# Designing a minibinder against a cyclic nucleotide-binding domain

The target was a cyclic nucleotide-binding domain-containing protein from Chloroflexota.

Target sequence: MAASPKFRQRYGKSQVIFEEGSIGSEMYLIHSGRVLLSVRRNETEQTPLVVLNPGDFFGEMALVDDSPRSTTAAAVEDDTELIVIDRPRFLFMVRQQPEFALSLMHTLCQRLRDMDKRLSPDGASS

Starting binder sequence: SDDDDEEQLRAAALFILFLFKLARILSENGGKISKEEIQKEFKKFLKKNGYDPSKYTLKSMFKILLKRFENHPKAYELIKKVMKIFIQ

Predicted complex (target, then binder):
């Protein structure tokens, strides 16, 4: 089993977790606090995309491929606690924690259900 | 065998990540993705993870995922719903 301190990280308000364009190999699950995802508009400005809450995750594309981070992630508030999940840990958690796998599938279904509603053939139910 | 179980677990976990990539593409494209685009991304996923494209289809990967969670009824049902979105 991996060591708990390596597994968990705590962030303060406005602390950057990773920057757009950087290379990473981890995703993050929000245990407490909130995280803002943003993208660079120009040299000095960021465009906010979404604020994520406990139970949400981000950075998962790093586990899928080697592409650079597509957003900047920063803690919104003090005492933001993240669970750090690299690819071996992701495989371990899916194997050992059925509730983690269920949570992943539930999140996936929710994201797809919202889009499936927009894919209605008649369009009248939009 | 233990080796088959480990590979099935690996395949299931990686396929979950692939499904999140598809969901992201749908979100970025206003809820639209063609069958051709799905297959293109699926072939990239297979190659990236060392899977032979001649041996795997989307359907066969969903079967692996369903089998991994056959004893978890809520997850199994959710996987079936996701499968209907992408296999049809």

All structures and outcomes were computed rather than measured, with each effect judged by comparing the scores of predicted interfaces.

## 1. Position 9

The first mutant changed leucine 9 to glutamine in the binder's helix 1, and computed binding went up. Both side chains lay against the target's Arg95, but a polar amide probably suited this charged neighbor better. The binder's Ser27 also gained contact with target Met115. This mutant became the current lead.

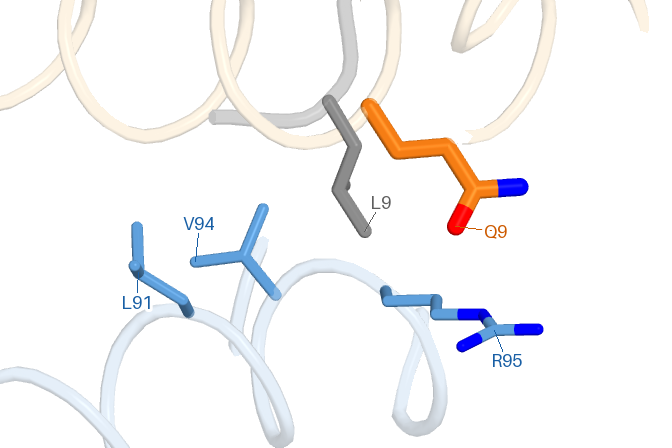
Leucine 9 to glutamine near target Leu91, Val94 and Arg95, with the old side chain gray, the new one orange and target residues blue. Throughout, dashed lines are the polar contacts of just the one model drawn; the discussion ignores those that don't recur across predictions.

## 2. Position 79

Changing isoleucine 79 to tyrosine in helix 4 made the modelled interaction much weaker. Tyrosine still touched the target's Met105, but the binder's Ile16 lost that residue and its Arg24 lost target Met61. The ring may have crowded neighboring side chains out of position.

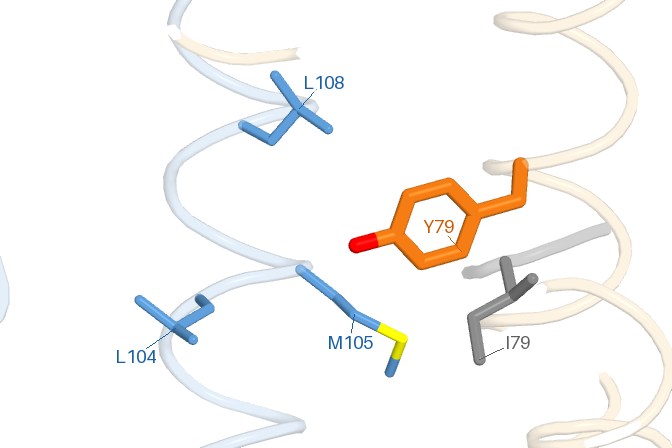
Isoleucine 79 to tyrosine, with target Leu104, Met105 and Leu108.

## 3. Positions 17, 24 and 82

This mutant combined leucine 17 to glycine, arginine 24 to leucine and valine 82 to phenylalanine. Computed binding fell sharply, and no reliable complex was predicted. In helix 1, Leu17 had rested on the target's Leu63, Val64 and Phe90, and Arg24 on its Met61, while Val82 had met its Leu108 and Leu112. Glycine removes hydrophobic packing and destabilizes helices, making it a plausible but unproven cause.

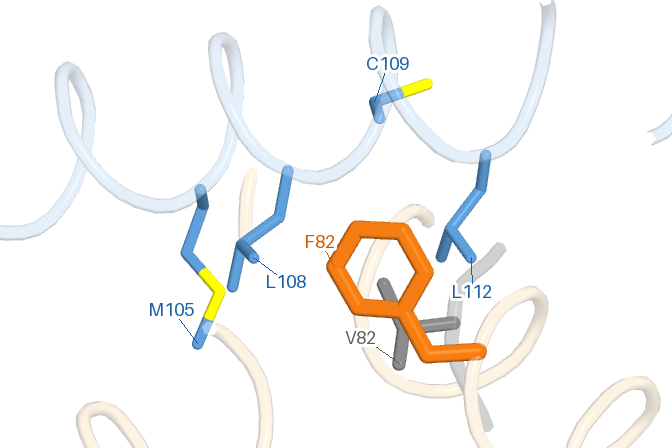
Valine 82 to phenylalanine, with target Met105, Leu108, Cys109 and Leu112.

## 4. Positions 21, 23 and 81

Lysine 21 to tyrosine, alanine 23 to asparagine and lysine 81 to arginine gave a mutant inferior by the score. Tyr21 touched the target's Met61, giving up Val64 and a salt bridge to Asp65. Asn23 set a polar group against target Leu112, and Arg81 kept a positive charge near target Arg113. The binder's Lys48 also lost its salt bridge to target Asp66, so poorer charge pairing may have contributed.

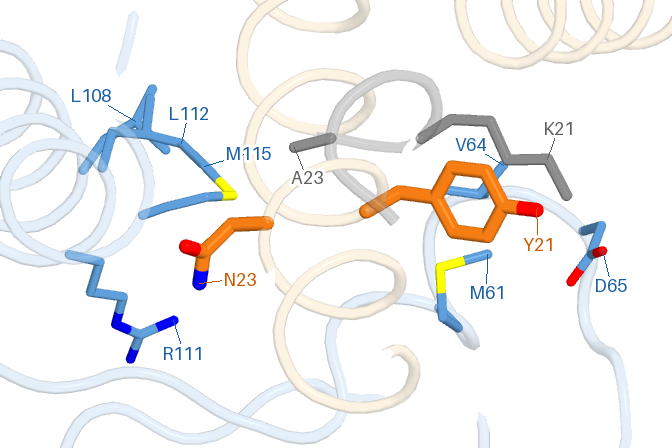
Lysine 21 to tyrosine and alanine 23 to asparagine, with target Met61, Val64, Asp65, Leu108, Arg111, Leu112 and Met115.

## 5. Position 19

With leucine 19 to tyrosine in helix 1, the modelled interaction weakened greatly and the binder could not be placed with confidence. Leucine had made a nonpolar contact with the target's Leu108. That fit probably depended on a shape that the rigid, hydroxyl-bearing ring could not reproduce.

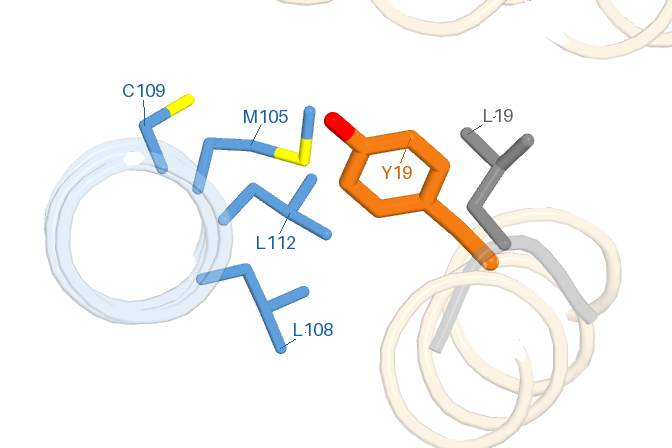
Leucine 19 to tyrosine, with target Met105, Leu108, Cys109 and Leu112.

## 6. Positions 20 and 82

Phenylalanine 20 to aspartate was paired with valine 82 to tryptophan. Computed binding dropped steeply, leaving no dependable model of the complex. From helix 1, Phe20 had contacted the target's Phe57, Leu104, Thr107, Leu108 and Arg111. Burying a carboxylate in this largely nonpolar site would be costly, although tryptophan's bulk in helix 4 could also have been responsible.

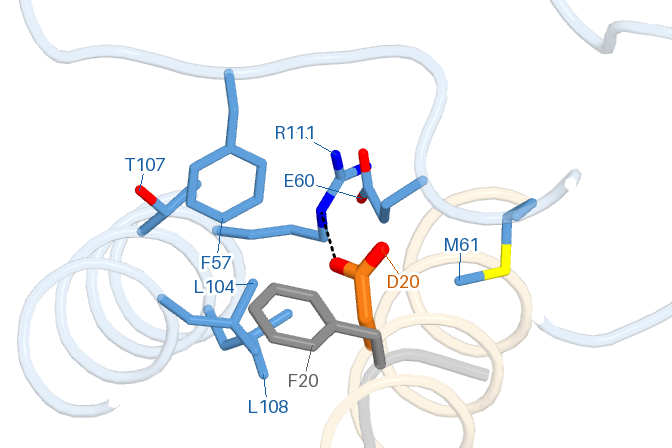
Phenylalanine 20 to aspartate, with target Phe57, Glu60, Met61, Leu104, Thr107, Leu108 and Arg111.

## 7. Positions 49 and 86

Asparagine 49 to tryptophan in helix 2, with phenylalanine 86 to methionine in helix 4, lowered computed binding. Trp49 lay against the target's Arg87 without the hydrogen bond that asparagine had made. Met86 kept the contact with target Leu112. Either the lost bond or the lost aromatic ring could have mattered.

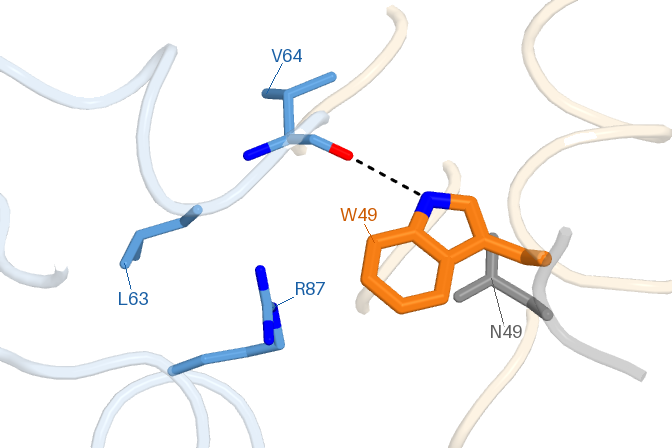
Asparagine 49 to tryptophan, with target Leu63, Val64 and Arg87.

## 8. Position 17

The mutation of leucine 17 to isoleucine was far inferior by the score. Isoleucine retained the target's Leu63, Val64 and Phe90 and added Glu60, while the binder's Lys21 slipped off Val64. These small shifts did not explain so large a loss. Branching close to the backbone may have fitted poorly, despite the unchanged size.

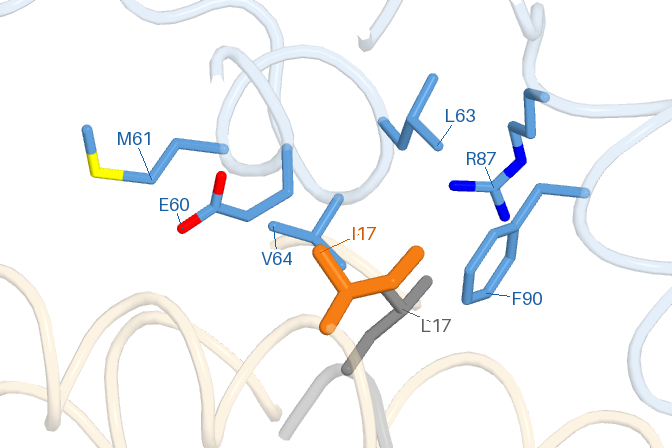
Leucine 17 to isoleucine, with target Glu60, Met61, Leu63, Val64, Arg87 and Phe90.

## 9. Positions 13, 19 and 21

Helix 1 received alanine 13 to threonine, leucine 19 to isoleucine and lysine 21 to tryptophan. The modelled interaction became much weaker, and the binder's placement was uncertain. Ala13 had sat against the target's Leu91 and Val94, perhaps with little room to spare. Isoleucine altered the shape facing target Leu108, and tryptophan lacked the charge to pair with target Asp65. Their effects could not be separated.

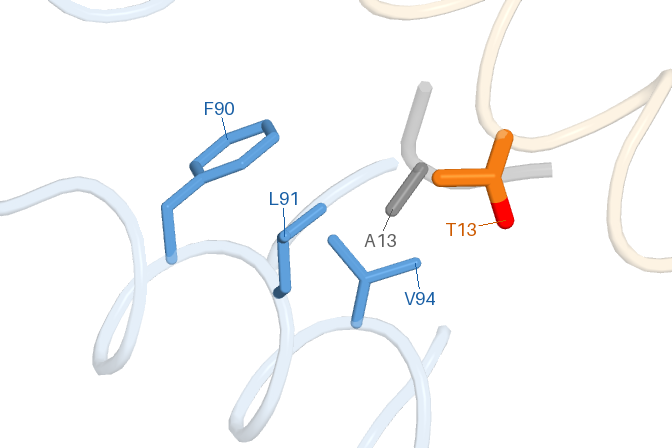
Alanine 13 to threonine, with target Phe90, Leu91 and Val94.

## 10. Positions 9 and 13

After glutamine 9 to asparagine and alanine 13 to proline, computed binding went far down. The shorter Asn9 only grazed the target's Arg95, while Pro13 touched it along with Leu91 and Val94. Proline cannot donate a backbone hydrogen bond and may have distorted helix 1. Farther along that helix, Phe20 lost target Thr107.

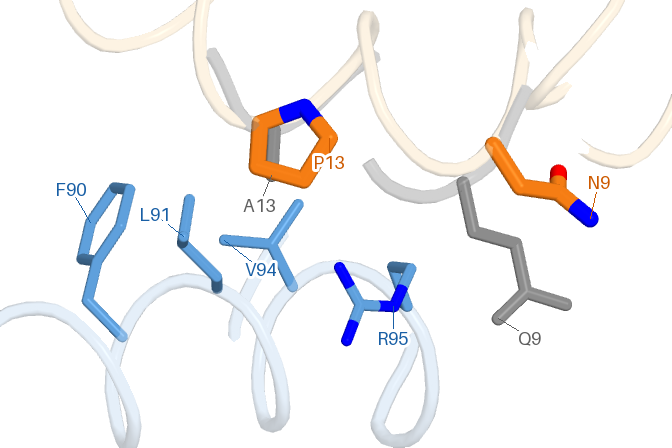
Alanine 13 to proline and glutamine 9 to asparagine, with target Phe90, Leu91, Val94 and Arg95.

## 11. Positions 13, 20 and 21

Alanine 13 to isoleucine, phenylalanine 20 to leucine and lysine 21 to tyrosine together produced a much weaker modelled interaction. Ile13 extended to the target's Arg95, but Leu20 kept only Leu108 of the ring's former partners. Tyr21 lay on target Met61 and Val64 with no salt bridge to Asp65. Hydrophobicity alone seemed insufficient to replace shape and charge.

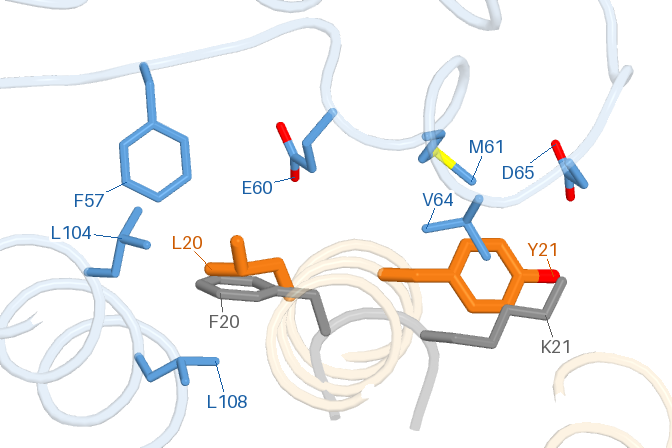
Phenylalanine 20 to leucine and lysine 21 to tyrosine, with target Phe57, Glu60, Met61, Val64, Asp65, Leu104 and Leu108.

## 12. Positions 17, 48 and 74

This mutant carried leucine 17 to isoleucine, lysine 48 to leucine and lysine 74 to arginine, and was far inferior by the score. Ile17 lost the target's Leu63, and Leu48 in helix 2 forfeited the salt bridge to its Asp66. Arg74 in helix 4 made firmer contact with target Leu102. Since Ile17 alone had caused a large drop, it could have accounted for this one.

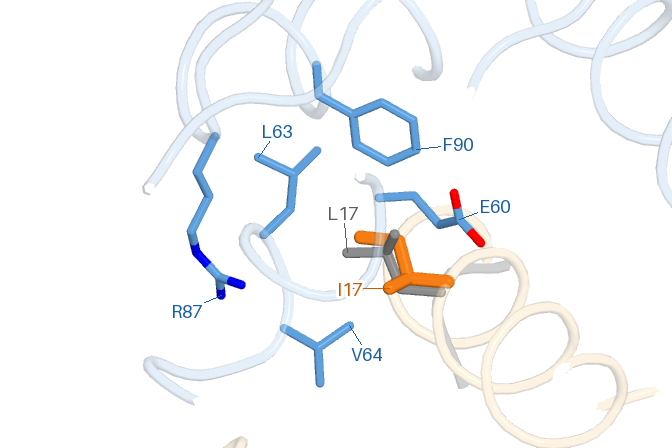
Leucine 17 to isoleucine, with target Glu60, Leu63, Val64, Arg87 and Phe90.

## 13. Position 86

Computed binding went down when the mutation was phenylalanine 86 to tyrosine, near the end of helix 4. Both rings touched the target's Leu112, so the contacts offered no explanation. The added hydroxyl may have lacked a partner in these nonpolar surroundings.

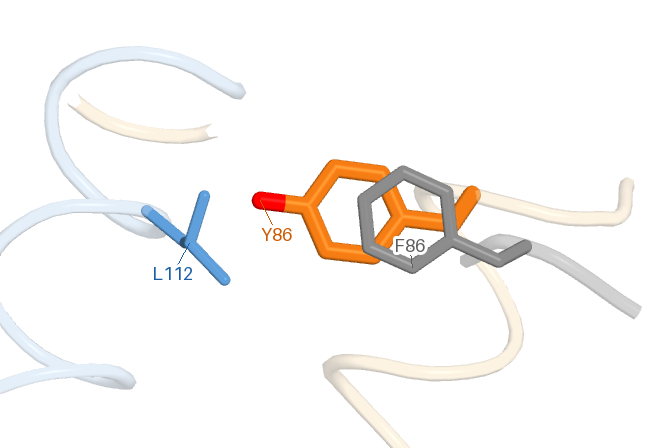
Phenylalanine 86 to tyrosine, with target Leu112.

## 14. Position 78

Leucine 78 to phenylalanine in helix 4 weakened the modelled interaction. The ring kept the target's His106 and Cys109 but lost Met105. A smaller aliphatic side chain probably fitted more closely against this target helix.

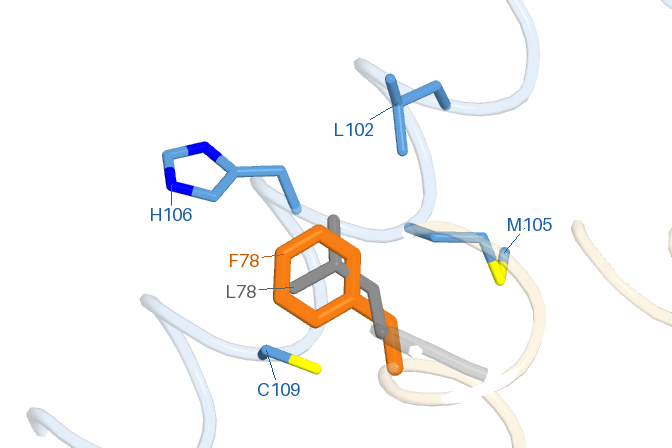
Leucine 78 to phenylalanine, with target Leu102, Met105, His106 and Cys109.

## 15. Positions 23 and 26

Alanine 23 to tyrosine with leucine 26 to lysine, both in helix 1, was superior by the score. Alanine had reached only the target's Leu112, whereas tyrosine also covered Leu108, Arg111 and Met115. Lys26 kept target Met115 and added Leu112, presumably through its long hydrocarbon stem. The pair appeared to fill unused space, and this mutant became the current lead.

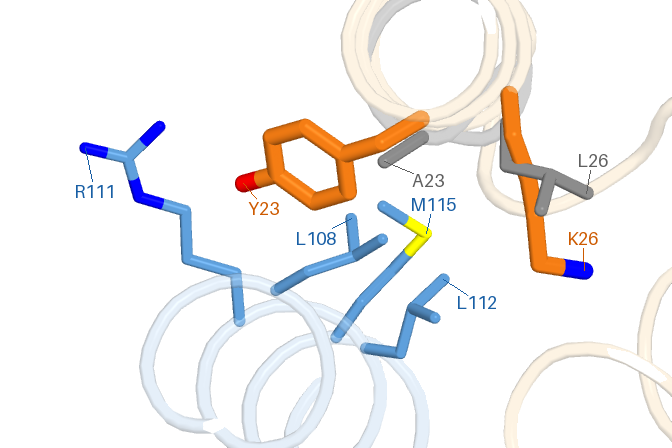
Alanine 23 to tyrosine and leucine 26 to lysine, with target Leu108, Arg111, Leu112 and Met115.

## 16. Position 82

Valine 82 to leucine left computed binding essentially unchanged. Leucine added the target's Cys109 to valine's Met105 and Leu108. Elsewhere, the binder's Phe69 gained target Pro98 and Met105, while its Ile16 lost Met105 and its Ala75 lost Leu102. These changes may have cancelled out, and the current lead kept valine.

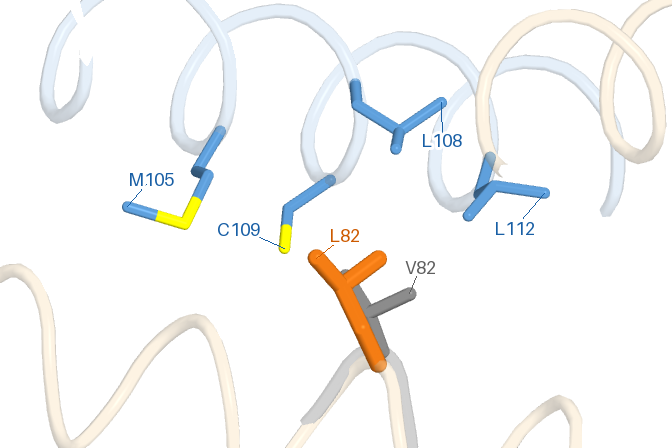
Valine 82 to leucine, with target Met105, Leu108, Cys109 and Leu112.

## 17. Positions 14 and 26

The modelled interaction got weaker with leucine 14 to tyrosine and lysine 26 to leucine. Tyr14 in helix 1 kept the target's Leu91 and added Arg87, while Leu26 retained target Met115 but lost Leu112. This was consistent with a useful role for Lys26, although the new ring could equally have caused the decline.

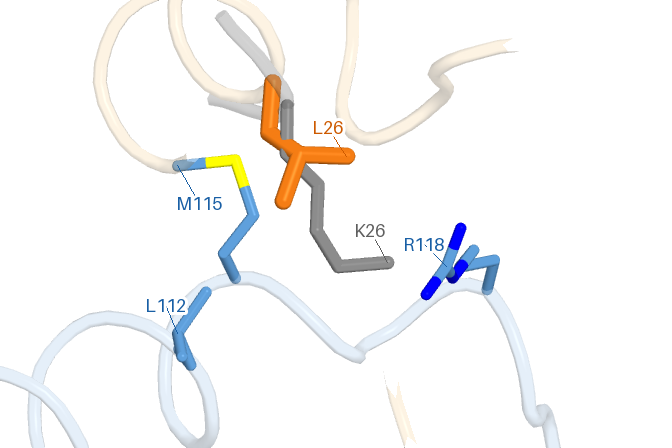
Lysine 26 to leucine, with target Leu112, Met115 and Arg118.

## 18. Positions 10, 78 and 82

Combining arginine 10 to glutamate, leucine 78 to valine and valine 82 to leucine gave about the same computed binding as the current lead. Glu10 in helix 1 removed a like-charge pairing with the target's Arg87 and touched its Leu91. Val78 kept target Met105 and exchanged His106 and Cys109 for Leu102, while Leu82 picked up Cys109. Contacts lost by the binder's Gln9, Ala13 and Lys21 may have offset any benefit, and the mutations were not kept.

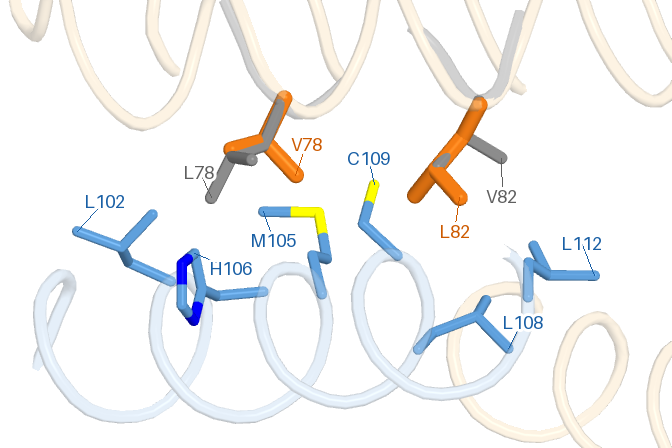
Valine 82 to leucine and leucine 78 to valine, with target Leu102, Met105, His106, Leu108, Cys109 and Leu112.

## 19. Positions 68, 75 and 78

Arginine 68 to methionine, alanine 75 to valine and leucine 78 to valine raised computed binding. In helix 3, Arg68 had lacked a steady partner, whereas uncharged methionine lay against the target's Arg95. In helix 4, Val75 added target Pro98 to Leu102, and Val78 kept only Met105. The binder's Ile16 and Phe69 both gained target Val94, suggesting that the mutations jointly tightened the packing. This mutant became the current lead.

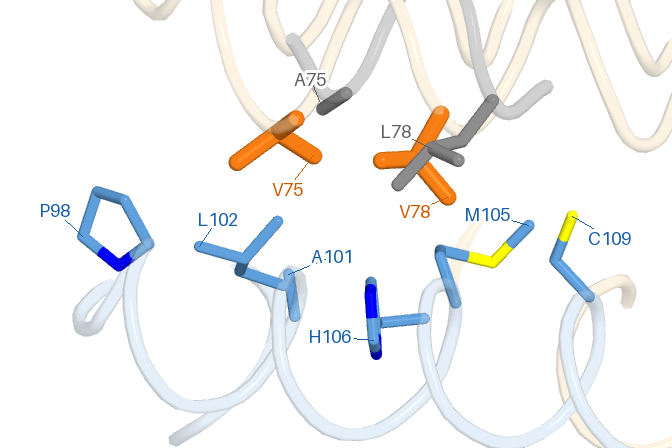
Leucine 78 to valine and alanine 75 to valine, with target Pro98, Ala101, Leu102, Met105, His106 and Cys109.

## The final design

Mutant 19 was the best overall, with a confidently modelled interface and computed binding far above that of the starting binder. It carried Gln9, Tyr23, Lys26, Met68, Val75 and Val78. In its final model, Gln9 formed a hydrogen bond to the target's Arg95.

Final binder sequence: SDDDDEEQQRAAALFILFLFKLYRIKSENGGKISKEEIQKEFKKFLKKNGYDPSKYTLKSMFKILLKMFENHPKVYEVIKKVMKIFIQ

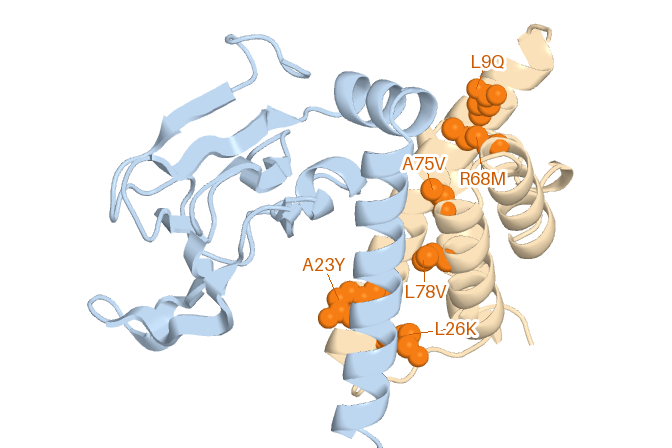
The final complex, with the target pale blue, the binder pale orange and side chains that differ from the start as orange spheres.

## What the target wants from a binder

The predictions favored a closely fitted hydrophobic center on binder helix 1. Leu17 suited the target's Leu63, Val64 and Phe90, Leu19 its Leu108, and Phe20 its Phe57, Leu104 and Leu108. Small Ala13 was preferred against target Leu91 and Val94, although positions 13 and 20 were changed only in combinations. There was room for Tyr23 and Lys26 together over target Leu112 and Met115.

On helix 4, the predictions favored compact aliphatic residues at 75, 78, 79 and 82, along the target surface from Pro98 to Cys109, and Phe86 against target Leu112. Around the center, the preferred designs had Gln9 and Met68 at target Arg95, Lys21 paired with target Asp65, and Asn49 hydrogen-bonded to target Arg87.

The clearest changes to avoid, each lowering computed binding by itself, were isoleucine at 17, tyrosine at 19, 79 or 86, and phenylalanine at 78. Combined mutants also argued against glycine or proline within helix 1, a charge at 20, aromatic bulk at 82, and removal of the positive charge at 21.